Designing an antibody Fv against a DUF1508 domain-containing protein

The target, a DUF1508 domain-containing protein from Hyphomicrobiales: MVSMIVFKPNPHALRVTPSAKEPGRFDWSIARDGVVVRQSVRSFGSEGASEADGDVAFREITARWQSAR

The starting Fv: VH: EVQLVQSGAEVKKPGSSVKVSCKASGYTSTSTRISWVRQAPGQGLEWMGVIIPSSGETNYAQKFQGRVTITADESTSTAYMELSSLRSEDTAVYYCARREGINNLALAYWGQGTLVTVSS VL: NFMLTQPHSVSESPGKTVTISCTRSSGSITIYYVQWYQQRPGSAPTTVIYEYDKRPSGVPDRFSGSIDSSSNSASLTISGLKTEDEADYYCQSVESFFGVIVFGGGTKLTVL

In silico complex, binder last:
Amino acid sequence: MVSMIVFKPNPHALRVTPSAKEPGRFDWSIARDGVVVRQSVRSFGSEGASEADGDVAFREITARWQSAR
Amino acid sequence: EVQLVQSGAEVKKPGSSVKVSCKASGYTSTSTRISWVRQAPGQGLEWMGVIIPSSGETNYAQKFQGRVTITADESTSTAYMELSSLRSEDTAVYYCARREGINNLALAYWGQGTLVTVSS
Amino acid sequence: NFMLTQPHSVSESPGKTVTISCTRSSGSITIYYVQWYQQRPGSAPTTVIYEYDKRPSGVPDRFSGSIDSSSNSASLTISGLKTEDEADYYCQSVESFFGVIVFGGGTKLTVL
Repeated sequence: MVSMIVFKPNPHALRVTPSAKEPGRFDWSIARDGVVVRQSVRSFGSEGASEADGDVAFREITARWQSAR
Repeated sequence: EVQLVQSGAEVKKPGSSVKVSCKASGYTSTSTRISWVRQAPGQGLEWMGVIIPSSGETNYAQKFQGRVTITADESTSTAYMELSSLRSEDTAVYYCARREGINNLALAYWGQGTLVTVSS
Repeated sequence: NFMLTQPHSVSESPGKTVTISCTRSSGSITIYYVQWYQQRPGSAPTTVIYEYDKRPSGVPDRFSGSIDSSSNSASLTISGLKTEDEADYYCQSVESFFGVIVFGGGTKLTVL
């Protein structure tokens, strides 16, 4: 049996979409294997702002997922 | 099919500015990101900055902050990079490159490159 | 602000296997995808690996990517080396989705 650190690709994906509730603003969501597991609780004034907020959540959820394996 | 076509080679004097264009043919979207990357003769790839064409938001490498301006005209699917206060060390091939979607961090499409020569 | 460190050059004979390393100086390599680009003289870079280990259409399966979390590194492996593989290779990652994009210093592959 080979001693190994088994790499598994990060299954999380960040999406930024126009907000349906607030025209001109943007929401984010994070999916794991295509299933949404987290969403923004507020909208953002630009795609960049939404992406930056979602990026923080992305790092957090990825780190937790890797720890729990 | 996405192609990135850049403006032609330029010869510039020290202290001047250069503006390179990058026109995307084919489909563009709100998730499109355009980066500019340069390569001095015999050297590696150096990222300069990125723009979100749909919003105009930019982020620049610290080395170029204050000298580089990246803009986009969404109506013509064209991005621009302007570098001011040129020095001989700015002699390089300048590439534009396009990221596919937010989650894909690869620069999937590259322009053909624009040689900028800075000489007195 | 992090660096990606690659060997300056590697060489190997046709038919053999070469591995090019890419070590991330800070932050975990496991968070943001690593890409690999091939650049032949006079040409723009092209992607040979994206998302750590995926190949774009047209890239032969003798190109593979991997990461090792314990050494905080990514690797590009090219098996069955051919003379047309002689090129410069760059790894790439990011500090954040909209933040700084970082390239490794590049590795010249010579196929003898």

The site combines a helix carrying target Glu47, Glu51, Asp55, Phe58 and Arg59, a strand from His12 to Val16, and a loop around Pro9 and Asn10. At the start, heavy-chain Arg33 and Arg99 form salt bridges with target Glu51, CDR-H3 lies against the strand, and light-chain aromatics cover the helix. Numbering is sequential along each chain and follows no antibody scheme. The structures here are computed, and every effect on binding is a prediction drawn from them, with nothing measured.

Step 1 changes heavy-chain Ser54 to Arg, Glu57 to Ser and Asn103 to Glu. The old residues all hydrogen-bond to the target: Ser54 to Glu47, Glu57 to Ser46 and the Gly48 backbone, and Asn103 to the Leu14 backbone. The variant is predicted to bind worse, so the start remains the running best. No reliable pose emerges, although an acid in CDR-H3 may be unwelcome near this acidic helix.

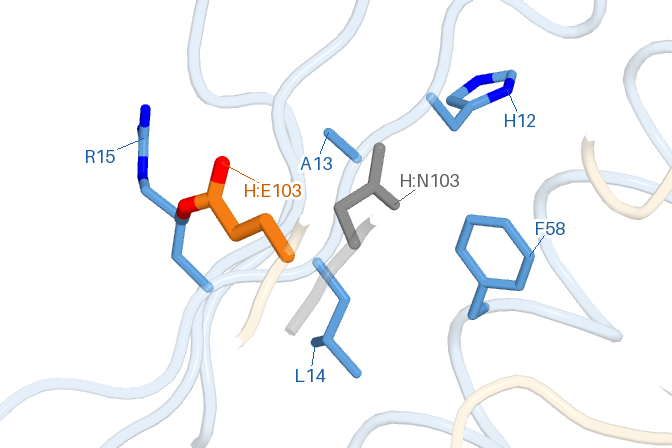
Heavy-chain Asn103 to Glu beside target Ala13, Leu14 and Arg15, with the old side chain gray, the new one orange and the target's residues blue. These views use one predicted model apiece and draw its polar contacts as dashes; the description keeps to bonds found in a majority of the models.

Step 2 changes light-chain Tyr32 to Trp and Ser96 to Val. The tyrosine hydrogen-bonds to target Asp55 and Arg59 and rests on Phe58 and Arg59, while the serine only grazes Asp55 and Arg59. The result is a predicted loss, and both changes are dropped. The binder cannot be placed with confidence. One possible reason is that tryptophan adds bulk and lacks the tyrosine's hydroxyl.

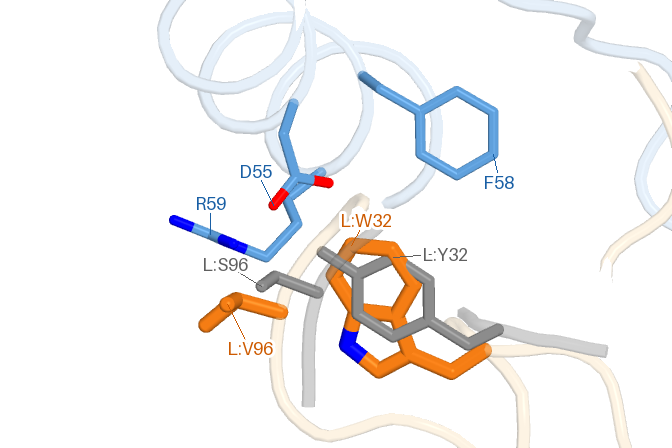
Light-chain Tyr32 to Trp and Ser96 to Val, overlaid on the earlier pose with target Asp55, Phe58 and Arg59.

Step 3 changes light-chain Asp53 to Ser and Ser96 to His. Both lie at the fringe, the first brushing target Phe7 and Pro9, the second target Asp55 and Arg59. Predicted binding is about the same, and neither is kept. The new serine has no steady contact and the histidine skims the same pair as before, so there is probably little to gain or lose.

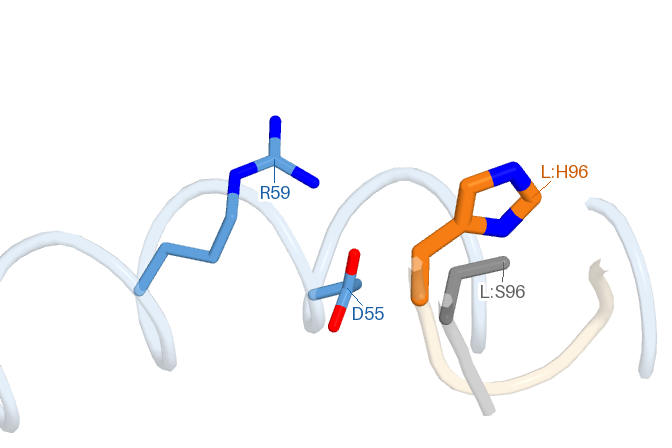
Light-chain Ser96 to His near target Asp55 and Arg59.

Step 4 changes heavy-chain Ile102 to Leu and light-chain Phe97 to Trp. The isoleucine sits against target Val16 and Glu51, and the phenylalanine against target Leu14, Glu51, Asp55 and Phe58. The prediction hardly moves, and the start stays. Leucine meets target Val16 and Glu47, while tryptophan trades target Glu51 for Ala13 and keeps the rest. Both positions seem to tolerate a similar hydrophobic side chain.

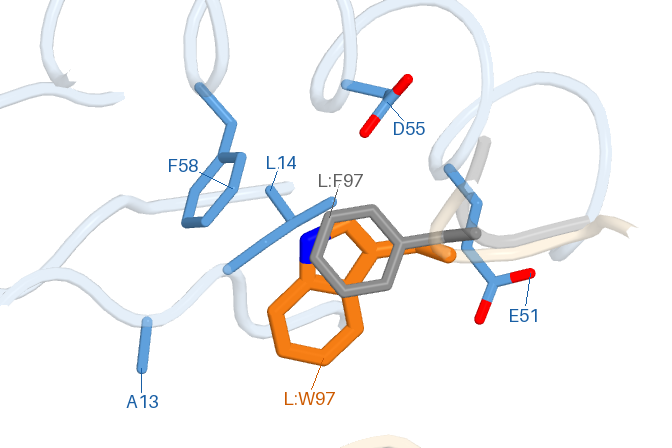
Light-chain Phe97 to Trp among target Ala13, Leu14, Glu51, Asp55 and Phe58.

Step 5 changes heavy-chain Asn103 to Gln, with light-chain Tyr33 to His and Ser96 to Lys. The asparagine contacts target Ala13 and the Leu14 backbone, the tyrosine bonds to the target Asn10 backbone, and the serine is marginal. There is no clear predicted gain or loss, so nothing carries forward. Glutamine now leans on target Arg15, histidine bonds to the target His12 backbone, and lysine just reaches target Asp55. This looks like an even exchange of contacts.

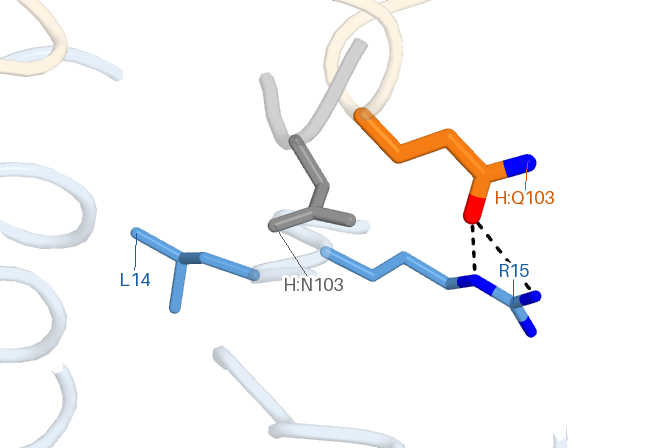
Heavy-chain Asn103 to Gln by target Leu14 and Arg15, with the old binder overlaid on the new pose.

Step 6 changes heavy-chain Thr32 to Ile and Asn103 to Gln. The threonine has no lasting contact, and the asparagine lies on target Ala13 while bonding to the Leu14 backbone. The pair is predicted to stabilize the complex, and this becomes the running best. Isoleucine also stays off the target, and glutamine keeps the Ala13 packing without the hydrogen bond. These contacts do not explain the gain.

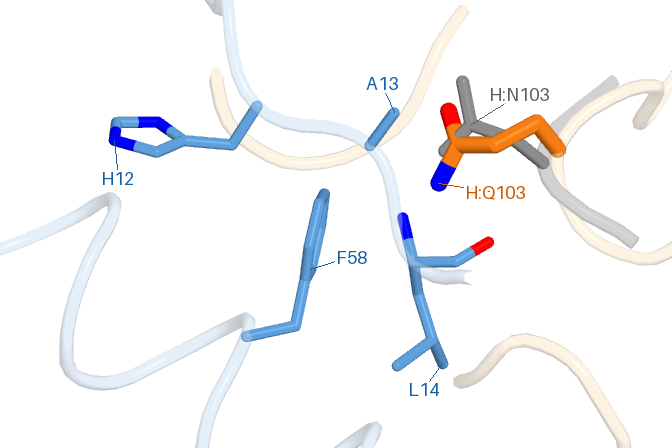
Heavy-chain Asn103 to Gln with target His12, Ala13, Leu14 and Phe58.

Step 7 changes light-chain Ser96 to Lys and Val100 to Pro, both in CDR-L3. The serine grazes target Asp55 and Arg59, and the valine makes no steady contact. A large predicted gain follows, and both join the running best. Lysine packs against target Arg59 despite their like charges, and proline stays clear of the target. Light-chain Tyr32 adds packing on target Asp55, and light-chain Phe98 swaps its packing on target Glu51 for a backbone hydrogen bond. Proline may set the loop's shape while lysine's long aliphatic stem adds surface. Neither is isolated, and the same lysine came with no net benefit in step 5.

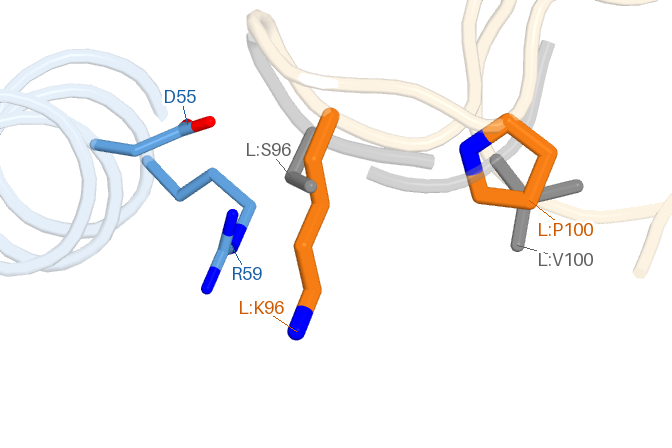
Light-chain Ser96 to Lys and Val100 to Pro, with target Asp55 and Arg59.

Step 8 changes light-chain Tyr32 to Pro, Tyr52 to His and Phe97 to Gly. Tyr32 engages target Asp55, Phe58 and Arg59, Tyr52 covers target Pro9, and Phe97 spans target Leu14 and the helix. This design is predicted to bind far worse and is discarded. The pose shifts: proline scarcely reaches target Arg59, histidine meets target Phe7, and glycine keeps only a backbone bond to target Asp55. Stripping the aromatic rings off the helix is the likely cost.

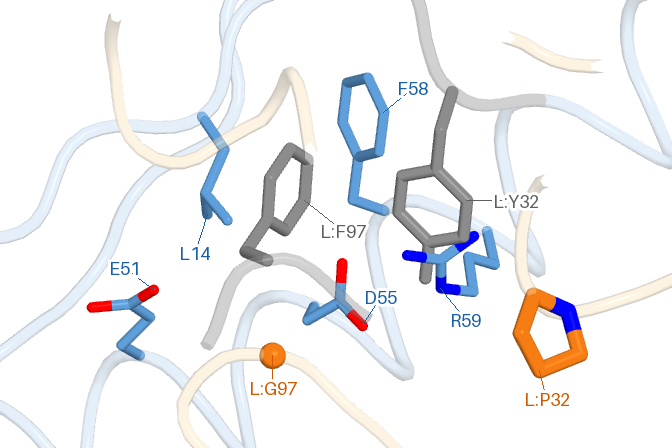
Light-chain Phe97 to Gly and Tyr32 to Pro, with target Leu14, Glu51, Asp55, Phe58 and Arg59.

Step 9 changes heavy-chain Glu57 to Ser and light-chain Lys96 to Ser. The glutamate bonds to target Ser46 and the Gly48 backbone, and the lysine lies along target Arg59. Together the changes are predicted to destabilize the complex greatly, so the running best stands. Heavy-chain Ser57 only brushes target Ser46 to Gly48, while light-chain Ser96 bonds to target Asp55. The serines are probably too short to replace what is lost.

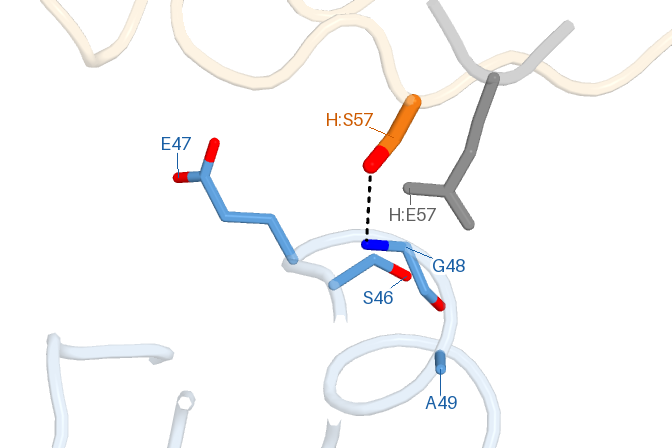
Heavy-chain Glu57 to Ser near target Ser46, Glu47, Gly48 and Ala49.

Step 10 changes heavy-chain Ser31 to Ile and Ile52 to Val. Both lightly touch target Glu47, and Ile52 also skims target Gly48 and Glu51. The predicted loss is large, and neither is kept. The new residues still graze Glu47, but elsewhere heavy-chain Ile102 loses its packing on target Leu14, and heavy-chain Gln103 loses the bond to that residue's backbone that it makes in the running best. The light chain both gains and loses contacts. The damage may be indirect, through a loosened hold on the strand.

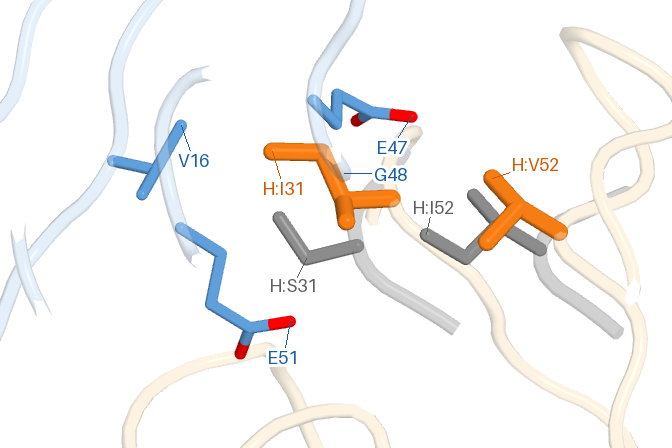
Heavy-chain Ile52 to Val and Ser31 to Ile, with target Val16, Glu47, Gly48 and Glu51.

Step 11 changes light-chain Phe97 to Glu and Phe98 to Lys. The first nestles among target Leu14, Glu51, Asp55 and Phe58, and the second bonds through its backbone to target Glu51. The variant is predicted to bind much worse and is set aside. Its placement is uncertain, but a carboxylate would plausibly fare badly in a patch made of hydrophobic and acidic residues.

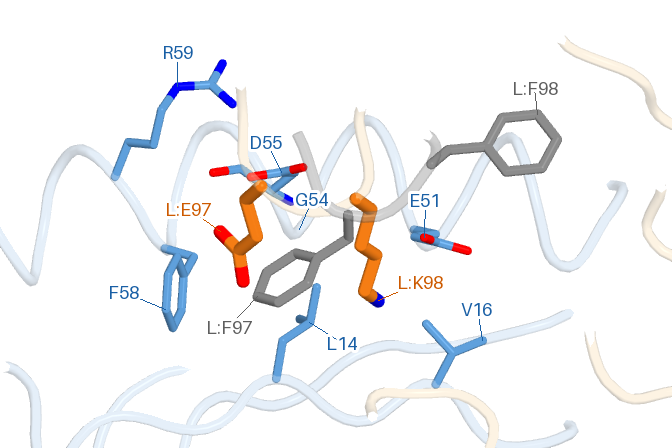
Light-chain Phe97 to Glu and Phe98 to Lys, overlaid on the earlier pose with target Leu14, Glu51, Asp55 and Phe58.

Step 12 changes heavy-chain Ser31 to Asp and Ile102 to Leu, plus light-chain Val94 to Tyr. The serine grazes target Glu47, the isoleucine covers target Leu14, Val16 and Glu51, and the valine has no steady contact. A large predicted loss leaves the running best in place. There is no trustworthy pose to inspect. Since the leucine was tolerated in step 4, suspicion falls more on the acid near target Glu47 or the bulky tyrosine.

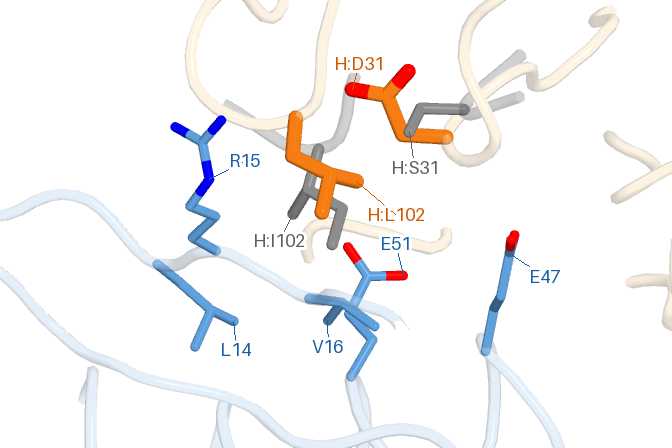
Heavy-chain Ile102 to Leu and Ser31 to Asp, with target Leu14, Val16, Glu47 and Glu51.

Step 13 changes heavy-chain Ile102 to Gly and light-chain Lys96 to Gly. The isoleucine bridges target Leu14, Val16 and Glu51, and the lysine rests on target Arg59. This is predicted to destabilize the complex and is not carried forward. Both glycines make only faint contact, and light-chain Phe98 loses its bond to target Glu51. Lost packing and floppier loops probably outweigh the contacts gained elsewhere.

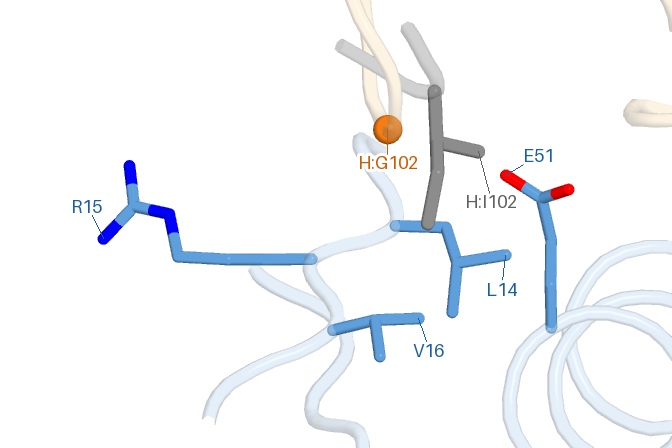
Heavy-chain Ile102 to Gly beside target Leu14, Arg15, Val16 and Glu51.

Step 14 changes light-chain Tyr32 to Phe and Lys96 to Gln. Both old residues lie against target Arg59, and the tyrosine hydrogen-bonds to it and to target Asp55. The design is predicted to bind far worse, so both are dropped. No dependable pose results. Phenylalanine keeps the ring without the hydroxyl, which suggests those hydrogen bonds matter, though replacing the lysine could also be responsible.

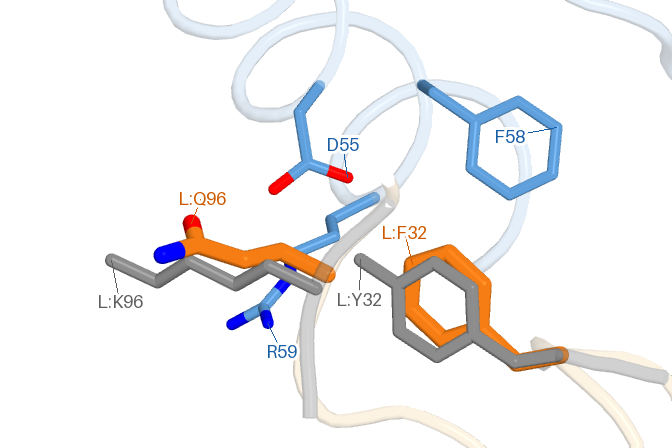
Light-chain Tyr32 to Phe and Lys96 to Gln, overlaid on the earlier pose with target Asp55, Phe58 and Arg59.

Step 15 changes heavy-chain Ile52 to Arg and Leu105 to Gln, plus light-chain Val94 to Leu. The isoleucine skims target Glu47, Gly48 and Glu51, and the other two have no steady contact. The variant is predicted to bind far better and becomes the running best. Arginine forms a salt bridge with target Glu51, while the other new residues stay off the target. Heavy-chain Glu57 gives up its bonds to target Ser46 and Gly48, so they seem dispensable here. A long cation reaching the acidic helix is the likeliest explanation, although the accompanying changes may contribute.

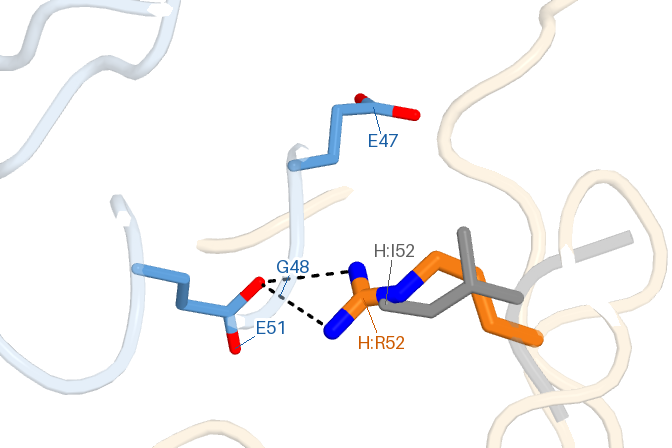
Heavy-chain Ile52 to Arg near target Glu47, Gly48 and Glu51.

Step 16 changes heavy-chain Arg52 to Ile and Ile102 to Gly. The arginine pairs with target Glu51, and the isoleucine packs against target Leu14, Val16 and Glu51. The outcome is a large predicted loss, and neither stays. Ile52 merely brushes the helix, Gly102 makes a backbone bond to target Glu51, and heavy-chain Glu57 recovers its old bonds. These apparently cannot make up for the salt bridge and the packing together.

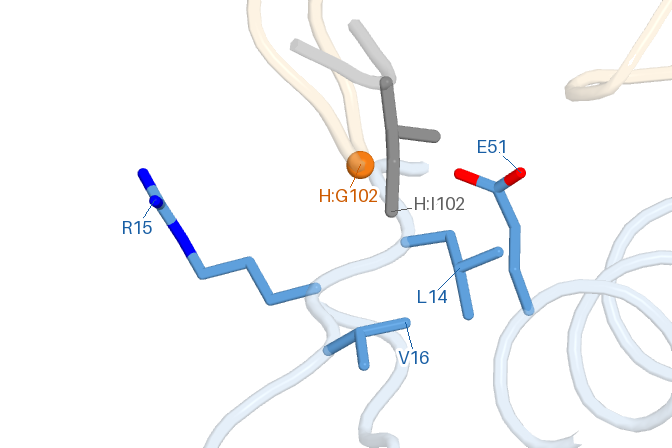
Heavy-chain Ile102 to Gly, with target Leu14, Arg15, Val16 and Glu51.

Step 17 changes heavy-chain Glu57 to Asp and Ile102 to Met, plus light-chain Tyr32 to Arg. The glutamate now only grazes target Gly48, the isoleucine bridges strand and helix, and the tyrosine engages target Asp55, Phe58 and Arg59. The set is predicted to destabilize the complex severely and is discarded. The binder has no reliable placement. Trading the aromatic ring for a positive charge beside target Arg59 is one plausible cause.

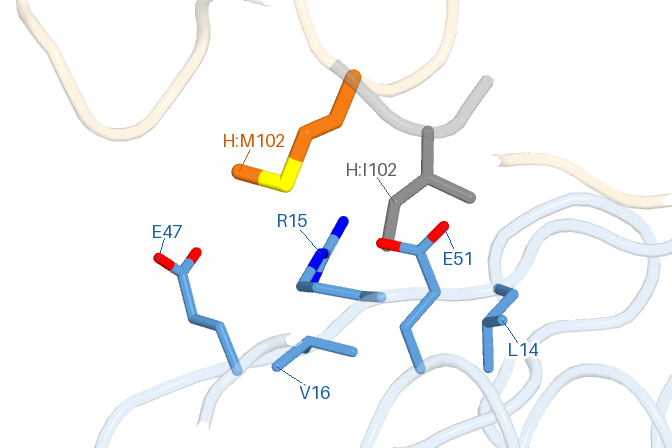
Heavy-chain Ile102 to Met, overlaid on the earlier pose with target Leu14, Val16, Glu47 and Glu51.

The best design overall comes from step 15 and is predicted to bind far better than the start, with a confidently modeled interface. It carries heavy-chain Thr32 to Ile, Ile52 to Arg, Asn103 to Gln and Leu105 to Gln, along with light-chain Val94 to Leu, Ser96 to Lys and Val100 to Pro.

Its sequence: VH: EVQLVQSGAEVKKPGSSVKVSCKASGYTSTSIRISWVRQAPGQGLEWMGVIRPSSGETNYAQKFQGRVTITADESTSTAYMELSSLRSEDTAVYYCARREGIQNQALAYWGQGTLVTVSS VL: NFMLTQPHSVSESPGKTVTISCTRSSGSITIYYVQWYQQRPGSAPTTVIYEYDKRPSGVPDRFSGSIDSSSNSASLTISGLKTEDEADYYCQSLEKFFGPIVFGGGTKLTVL

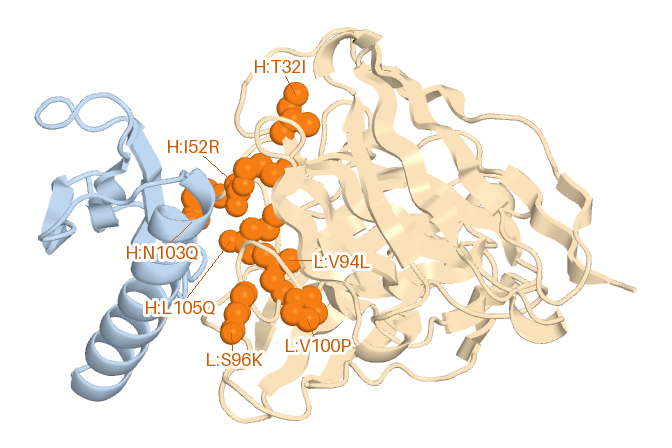
The whole final complex, with the target pale blue, the binder pale orange and the side chains that differ from the start as orange spheres.

For this target, the predictions favor positive charge aimed at its Glu51, supplied by heavy-chain Arg33 and Arg52. They favor hydrophobic bulk where strand meets helix: a branched aliphatic residue at heavy-chain 102 against target Leu14 and Val16, and an aromatic at light-chain 97 against target Leu14 and Phe58. Tyrosine is preferred at light-chain 32, where it offers both packing and hydrogen bonds around target Asp55, Phe58 and Arg59, and a neutral amide at heavy-chain 103 suits the strand's backbone. Light-chain Lys96 and Pro100 are best kept as a pair.

The predictions disfavor designs that cut the packing residues down to glycine, replace light-chain Tyr32, or bring new acids near the acidic helix. Because every step combines changes, these preferences for individual positions remain inferences.